The starting design is a 120-residue nanobody (VHH) against Doc, the death on curing toxin from Xanthomonadaceae. How it sits on the toxin is uncertain, since the prediction does not settle on a reliable pose. All structures and outcomes here are computed, with each variant judged at its predicted interface and nothing measured.

The target sequence, which may be one domain of the protein, is: MAAMRVVIDPGYERAVAAALDLLIDQDALLAAERLLERALRFLPALLAQFPRAGRDSIARNPASDKVSMAVEHLHALLGDDIELREYLLDDYLALYAIRHETVTLLTLRHHRQSGFALVT

The starting nanobody is: QVQLVESGGGVVQPGRSLRLSCAASGFTSGISRMGWYRQAPGKQRELVASISFLGSTTNYADSVKGRFTISRDNSKNTMYLQMNSLKPEDTAVYYCAKARKITGEYYDYWGQGTQVTVSS

Predicted complex (target, then binder):
């Protein structure tokens, strides 16, 4: 099975950088290193082999202006034959698109959940 | 504690090349924005070149574009400045700078500087 080409959109890079800065500001340096590895090494490698590892985000209304704007921008550039998916990276959701043989990482947002998710 | 150490400065004739190195140590994460600044006698310190945390985005002062190349090797936590076609106006103390944060325009850490002198 052929690996997909993975492209990192500038918006994804900016979103990762912003998330890292928040963790660094909190002195959460191990979490920052983990996010860096997962967002920029692990996820691209995973999606190159398993492009549908994330869940289908097209069945959902975009919940945020950033996701909606990214979707509109992508449709304006590439047309309507894109498949949108989300992958959970710890407390973050990575939005990406599949079109033809290319995966494009579009953005990252913090996945806000209630405190019940932290109970052990 | 964090430390930046420049090397590779010296005295050279116009038209020659030098390669500066900046070794960073004591950082929990080795990946952050870095840059080269210089200060000529009687002048304010100015940006020469900057490089993003992944090395994918670079920026140069107009006076050095096409002659200088910034690069980094994150496995060695080292940044470089290849300076070609040196001119007398490039004479300055060159400083390595490294940010604590991934984004923003400020640098938090500075080296002691290395002298570059271009004269016949």
């Amino acid at each position: 099975m052929a690996a997909m080409r993975v492209v990192i959109d500038p918006g994804y890079e900016r979103a990762v950088a912003a998330a890292l800065d928040l963790l660094i500001d909190q002195d959460a340096l191990l979490a920052a290193e983990r996010l860096l590895e997962r967002a920029l090494r692990f996820l691209p490698a995973l999606l190159a082999q398993f492009p549908r590892a994330g869940r289908d985000s097209i069945a959902r209304n975009p919940a945020s202006d950033k996701v909606s704007m990214a979707v509109e921008h992508l449709h304006a550039l590439l047309g309507d034959d894109i498949e949108l998916r989300e992958y959970l990276l710890d407390d973050y959701l990575a939005l990406y698109a599949i079109r033809h043989e290319t995966v494009t990482l579009l953005t990252l947002r913090h996945h806000r959940q209630s405190g019940f998710a932290l109970v052990t | 504690q964090v430390q930046l150490v420049e090397s590779g400065g010296g005295v050279v004739q116009p038209g020659r090349s030098l390669r500066l190195s900046c070794a960073a140590s004591g950082f929990t994460s080795g990946i952050s924005r870095m840059g080269w600044y210089r200060q000529a006698p009687g002048k304010q310190r100015e940006l020469v070149a900057s490089i993003s945390f992944l090395g994918s985005t670079t920026n140069y002062a107009d006076s050095v574009k096409g002659r200088f190349t910034i690069s980094r090797d994150n496995s060695k936590n080292t940044m470089y400045l290849q300076m070609n076609s040196l001119k007398p106006e490039d004479t300055a103390v060159y400083y390595c700078a490294k940010a604590r944060k991934i984004t923003g325009e400020y640098y938090d850490y500075w080296g002691q500087g290395t002298q570059v002198t271009v004269s016949s």

Residues are numbered sequentially along each chain, without an antibody numbering scheme. Each mutant is made from the best design so far, called the template, and compared with it. Mutations are always in the binder.

The first mutant carries K101G and T103S in CDR3, removing a long, positively charged side chain and trimming a methyl group. Neither Lys101 nor Thr103 has an assignable partner in the starting design. Predicted affinity decreases. The mutant cannot be placed reliably either, so no contact explains the loss.

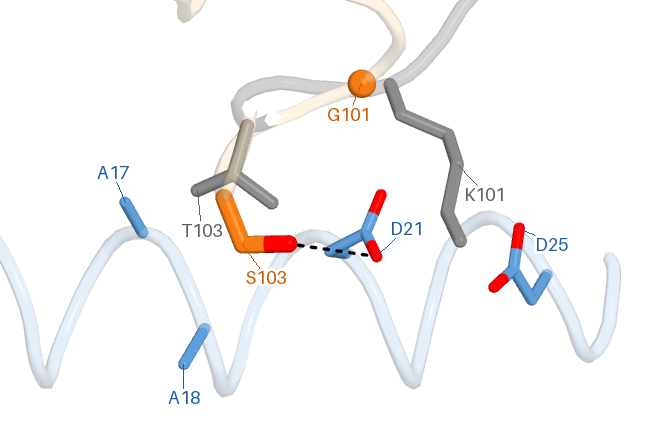
Close-up of K101G and T103S, with old side chains in gray, new ones in orange, and target Ala17, Ala18, Asp21 and Asp25 in blue. Only one of the repeated predictions is pictured each time, with dashes for its possible hydrogen bonds; some don't hold up in repeat predictions, and the text doesn't count them.

In CDR2, F53I and L54H exchange an aromatic ring for a branched side chain and a leucine for a more polar histidine. What Phe53 and Leu54 touch is unresolved. This mutant underperforms in silico, and its pose stays uncertain. Reduced hydrophobic surface on the loop is one possible cause.

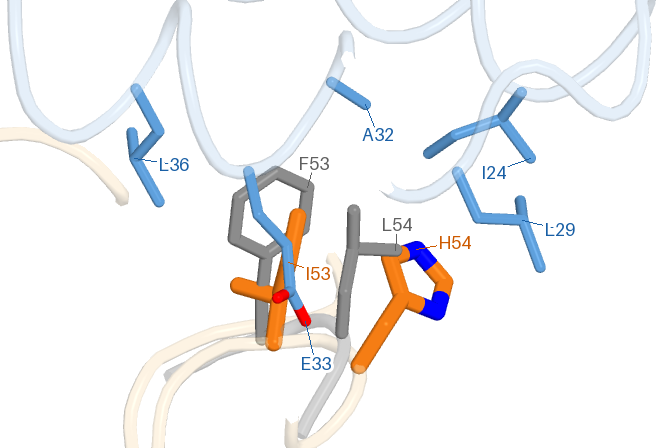
F53I and L54H with target Ile24, Leu29, Ala32, Glu33 and Leu36, the old binder laid onto the new pose.

S29A, F53R and L54G remove a hydroxyl from CDR1 and replace the same hydrophobic pair with a charged residue and a glycine. Computed binding goes down, again without a dependable pose. The result fits a preference for nonpolar side chains at 53 and 54, though the three mutations cannot be separated.

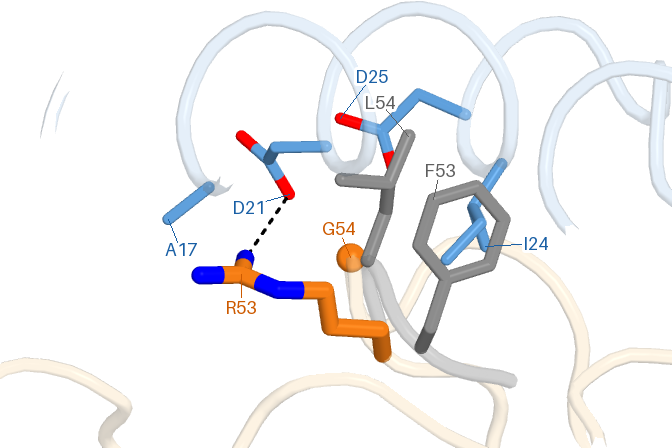
F53R and L54G with target Ala17, Asp21, Ile24 and Asp25, the old binder laid onto the new pose.

S56I puts a branched hydrophobic side chain in place of CDR2's small, polar Ser56, whose partners are unknown. Predicted affinity is about the same. The isoleucine does not settle the binder on the target, and the starting design remains the template.

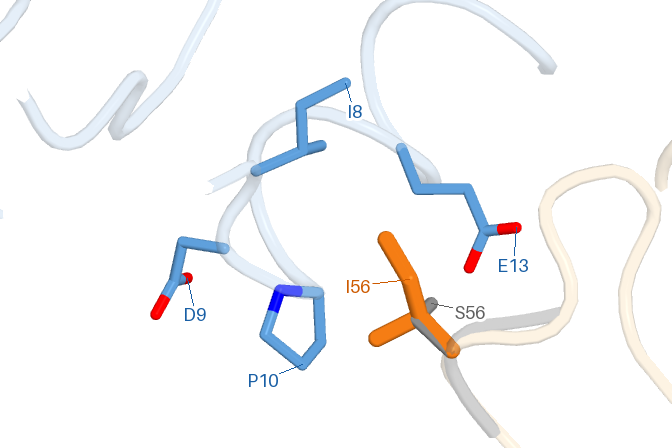
S56I with target Ile8, Asp9, Pro10 and Glu13, the old binder superimposed on the new pose.

T28S and L54R pair a small trim in CDR1 with a positive charge in CDR2, at positions with no defined contacts. Predicted affinity is lower, and the placement remains unclear. Every mutant that replaces Leu54 has lost ground, which suggests the leucine is useful, but none changes it alone.

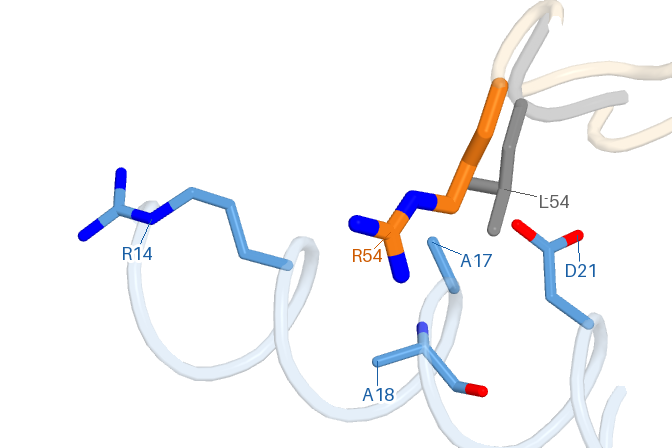
L54R with target Arg14, Ala17, Ala18 and Asp21, the old binder superimposed on the new pose.

S29R swaps CDR1's Ser29, also without an established partner, for a long cationic side chain. The mutant underperforms the template in silico. Arginine appears unwelcome here, but there is no trustworthy pose to show why.

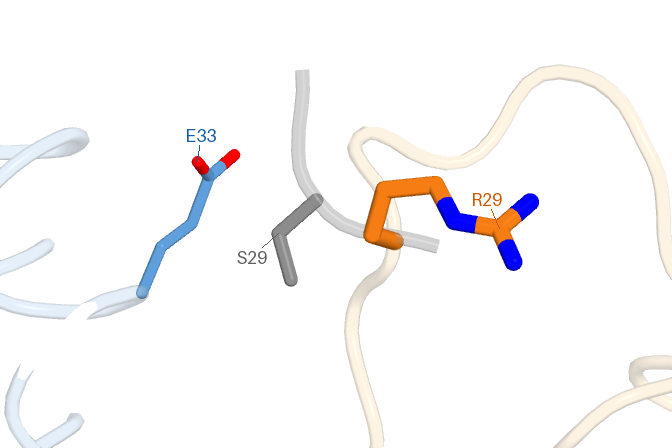
S29R with target Glu33.

F53A and K101F strip the ring from position 53 and put one in place of the charge at 101. The old residues' contacts are undetermined. Computed binding goes down and the pose is still unresolved, so the cost could come from either mutation or both.

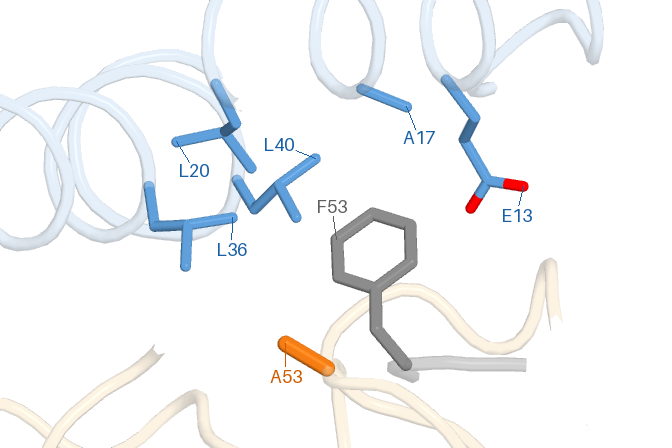
F53A with target Glu13, Ala17, Leu20, Leu36 and Leu40.

I31R and T103D introduce a positive charge in CDR1 and a negative one in CDR3, replacing uncharged residues with no assigned partners. Predicted affinity decreases. No reliable contacts emerge to account for it, and the template is still the starting design.

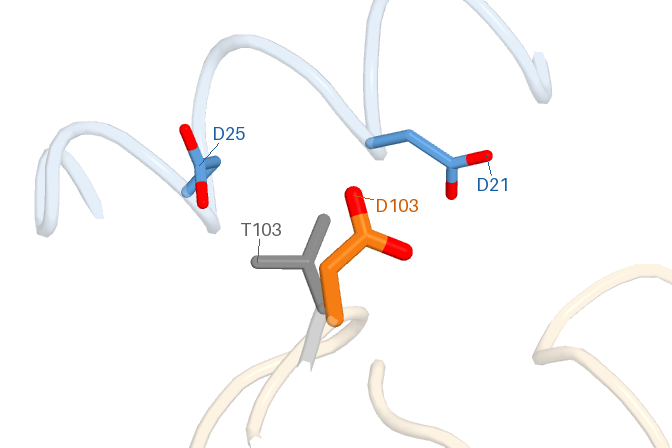
T103D with target Asp21 and Asp25, the old binder laid onto the new pose.

K101R keeps the positive charge of Lys101, whose partners are undefined, but exchanges its amine for a guanidinium group. Predicted affinity increases, and the binder now has a well-defined pose. Arg101 lies against target Asp21 and forms salt bridges with both Asp21 and Asp25, one helical turn apart. Its broad charged group may help fix this pose by spanning the two carboxylates. K101R is carried forward into the template.

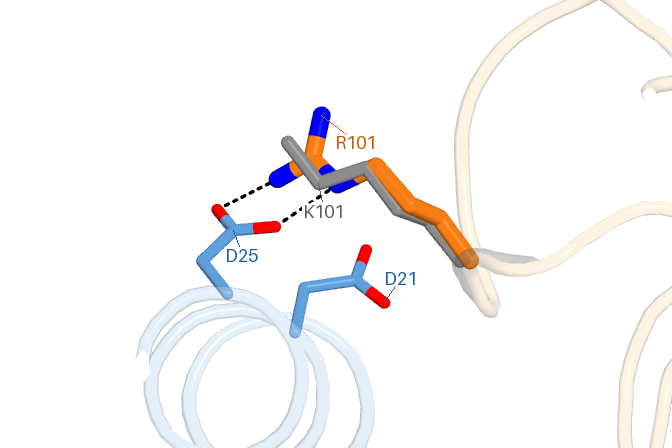
K101R with target Asp21 and Asp25.

The next mutant combines F53Y, R101K and T103K. In the template, Phe53 rests on target Ala17, Leu36 and Leu40, and Arg101 bridges the two aspartates. Thr103 touches target Ala17 and Asp21, hydrogen bonding to the latter through both backbone and side chain. Computed binding goes down sharply, and the defined pose is lost. Plausible contributors are a hydroxyl pushed into a nonpolar patch, the reversal of K101R and the loss of the threonine's side-chain bond.

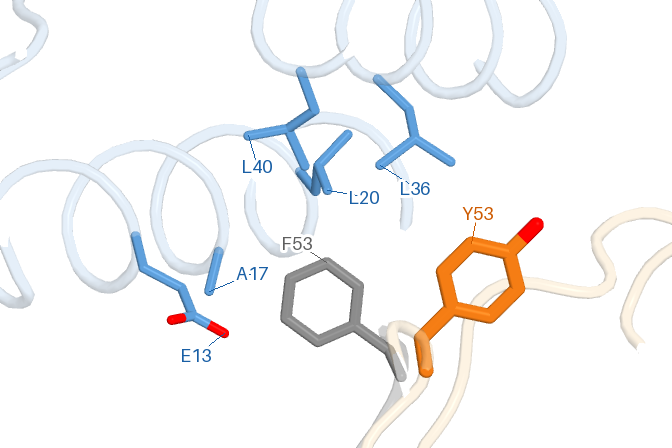
F53Y with target Glu13, Ala17, Leu20, Leu36 and Leu40, the mutant laid onto the template's pose.

F53W and R101G enlarge the ring that sits on target Ala17, Leu36 and Leu40 and delete the side chain that pairs with target Asp21 and Asp25. Predicted affinity is far lower, with no credible placement. Glycine cannot make those salt bridges, and tryptophan may be too bulky for the patch, although neither effect is tested alone.

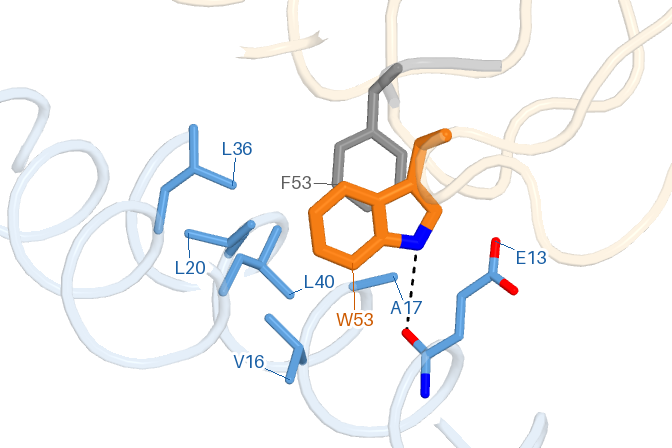
F53W with target Glu13, Val16, Ala17, Leu20, Leu36 and Leu40.

I31G and R100G remove two side chains. Binder Ile31 leans on target Leu36, while Arg100 lies against target Ile24, hydrogen bonds to its backbone and forms a salt bridge with target Asp27. The mutant underperforms by a wide margin in silico and can no longer be positioned reliably. Besides giving up those contacts, two glycines probably make the loops more flexible.

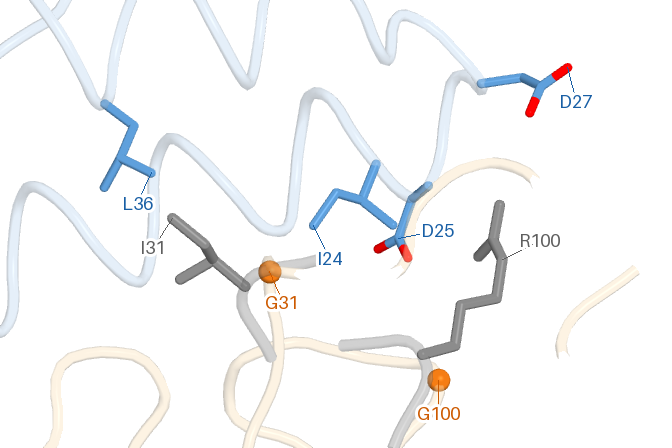
R100G and I31G with target Ile24, Asp25, Asp27 and Leu36, the mutant laid onto the template's pose.

I31N and S52Q place amides in CDR1 and CDR2. Ile31 touches target Leu36, and Ser52 has no consistent partner. Computed binding goes up. Asn31 still meets Leu36, Gln52 makes no lasting contact, and binder Phe27 takes over from Thr28 against target Leu29. These small rearrangements do not clearly explain the gain. Both mutations join K101R in the template.

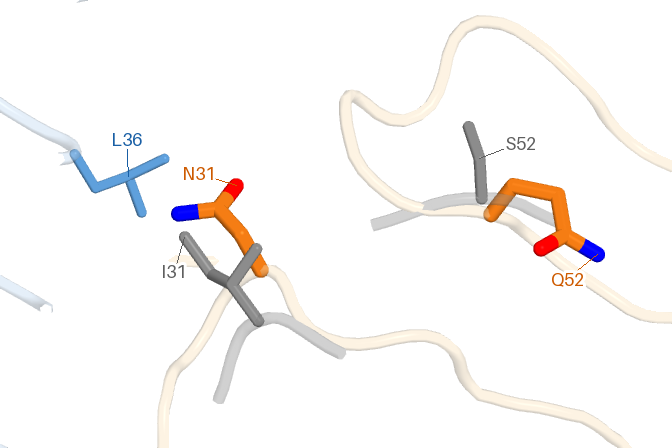
I31N and S52Q with target Leu36.

S56I is now made on this template, where Ser56 has no regular contact with the target. Predicted affinity decreases steeply, and the pose becomes uncertain. The contacts offer no explanation. The same mutation is neutral in the starting design, so its effect evidently depends on the surrounding sequence.

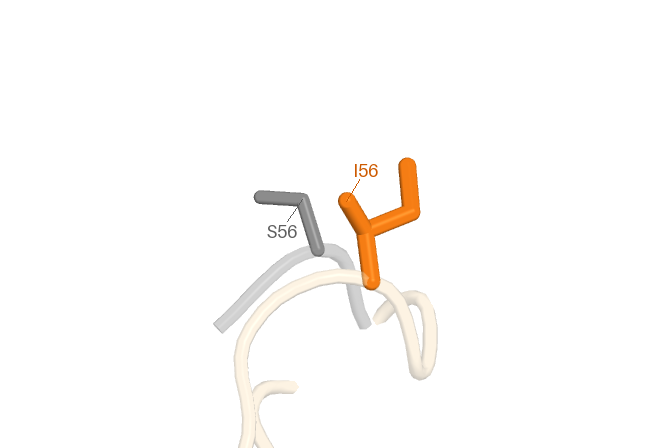
S56I with the mutant laid onto the template's pose and no target residue close enough to draw.

Another mutant groups S29F, S56I and T103N, one mutation in each CDR. Ser29 hydrogen bonds to target Glu33, Ser56 has no stable partner, and Thr103 bonds to target Asp21 through backbone and side chain. This combination outperforms the template in silico, and the pose shifts. Phe29 has no persistent contact, but Ile56 settles against target Ile8, Pro10 and Glu13 and makes a backbone hydrogen bond to that glutamate. Asn103 touches target Ala17 and keeps the backbone bond to Asp21.

The shift engages more of CDR2: Gln52 meets target Glu13, Phe53 reaches target Val16, and the Leu54 backbone also bonds to Glu13. In exchange, binder Phe27 leaves target Leu29, and Asn31 and Phe53 draw away from target Leu36. The gain may come from this closer seating of CDR2. Since S56I alone is strongly unfavorable on the same template, the result depends on at least one of its companions. All three are carried forward.

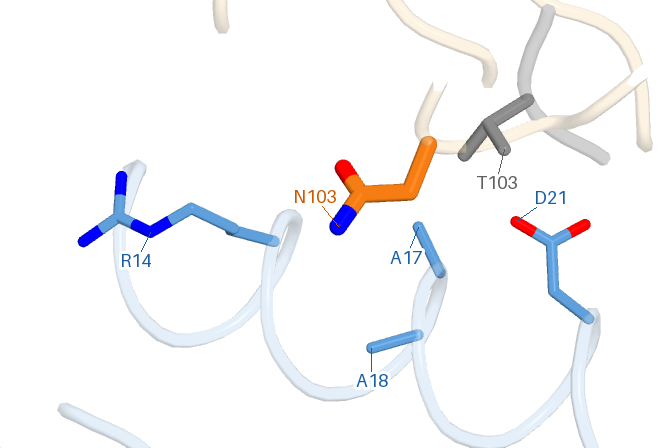
T103N with target Arg14, Ala17, Ala18 and Asp21.

Q52N shortens Gln52, which lies against target Glu13, by one methylene while keeping its amide. Predicted affinity is much lower, and the binder loses its clear placement. The likely reason is that asparagine holds the amide too near the backbone, where it may miss Glu13 or disturb the loop's shape.

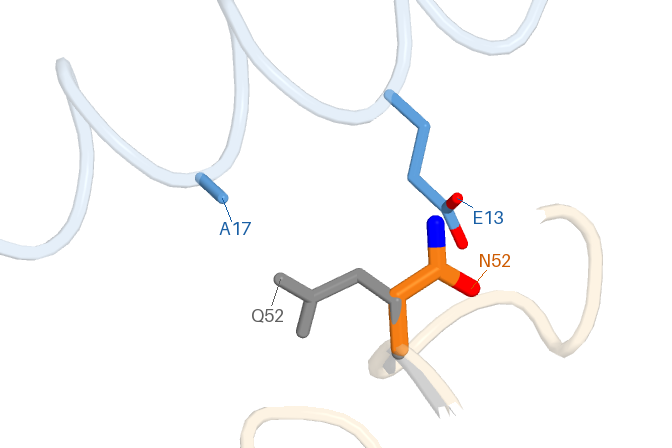
Q52N with target Glu13 and Ala17, the mutant laid onto the template's pose.

N31I and R101K return two positions to their starting residues. In the template, Asn31 only grazes target Leu36, while Arg101 rests on target Asp21 and forms a salt bridge with Asp25 alone. Predicted affinity is higher. Ile31 makes fuller contact with Leu36, and Lys101 keeps both of the arginine's interactions. A nonpolar side chain plausibly suits the leucine better in this pose, and lysine may suffice when only one salt bridge is made, but neither mutation can be credited separately. Both are kept.

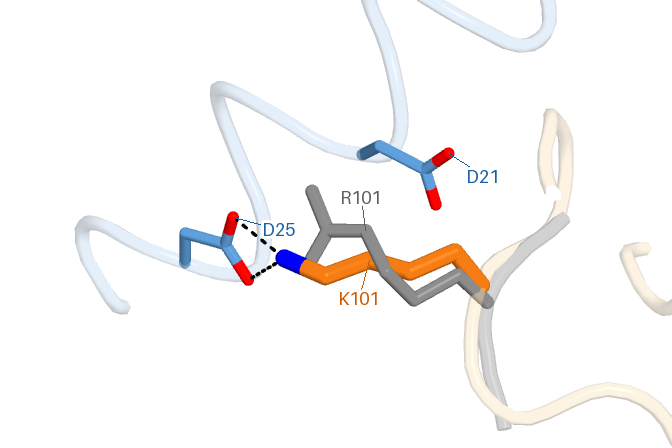
R101K with target Asp21 and Asp25.

This last mutant is the best design overall. It differs from the start by S29F, S52Q, S56I and T103N, its predicted affinity is far higher, and its interface is modelled with confidence.

Its sequence is: QVQLVESGGGVVQPGRSLRLSCAASGFTFGISRMGWYRQAPGKQRELVASIQFLGITTNYADSVKGRFTISRDNSKNTMYLQMNSLKPEDTAVYYCAKARKINGEYYDYWGQGTQVTVSS

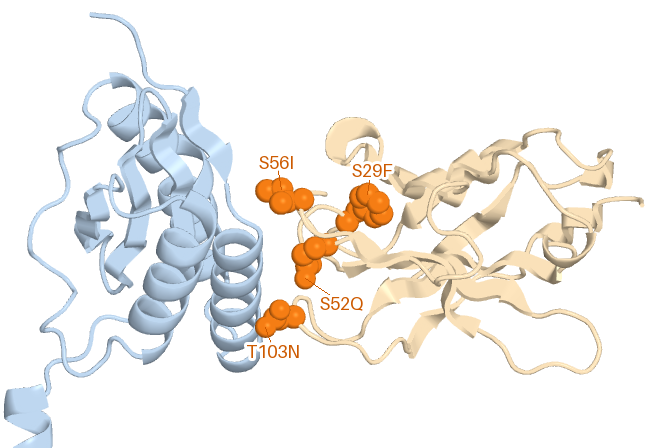
The whole final complex, with the target in pale blue, the binder in pale orange and the side chains that differ from the start as orange spheres.

The predictions favor a binder that uses CDR2 and CDR3 to cover the target's helical face from Glu13 to Asp25. The nonpolar part of this site suits hydrophobic side chains. Binder Phe53 contacts target Glu13, Val16, Ala17, Leu20 and Leu40, with Leu54 beside it on target Glu13 and Leu40. Binder Ile102 covers target Ala17, Leu20 and Asp21, and Ile31 reaches target Leu36. Isoleucine at 56 extends the interface to target Ile8 and Pro10, but is favored only in the company of Phe29 and Asn103.

The target's acidic residues supply the polar anchors. Glu13 takes hydrogen bonds from the binder backbone at positions 54 to 57 and from the Thr57 side chain, with a glutamine at 52 lying alongside. Asp21 bonds to the backbone at 102 and 103, so loop shape probably matters along with side-chain chemistry. Position 103 does well with a modest, neutral polar residue such as asparagine. Asp25 pairs with a positive charge at 101, where arginine is preferred in the starting background and lysine serves in the final one.

The predictions most directly disfavor shortening Gln52 to asparagine, placing arginine at 29, and adding Ile56 alone, which is neutral at best. On the evidence of combined mutations, they also argue against replacing Phe53 or Leu54, putting a charge at 31 or 103, removing the charge at 101, or reducing the contacting residues at 31 and 100 to glycine.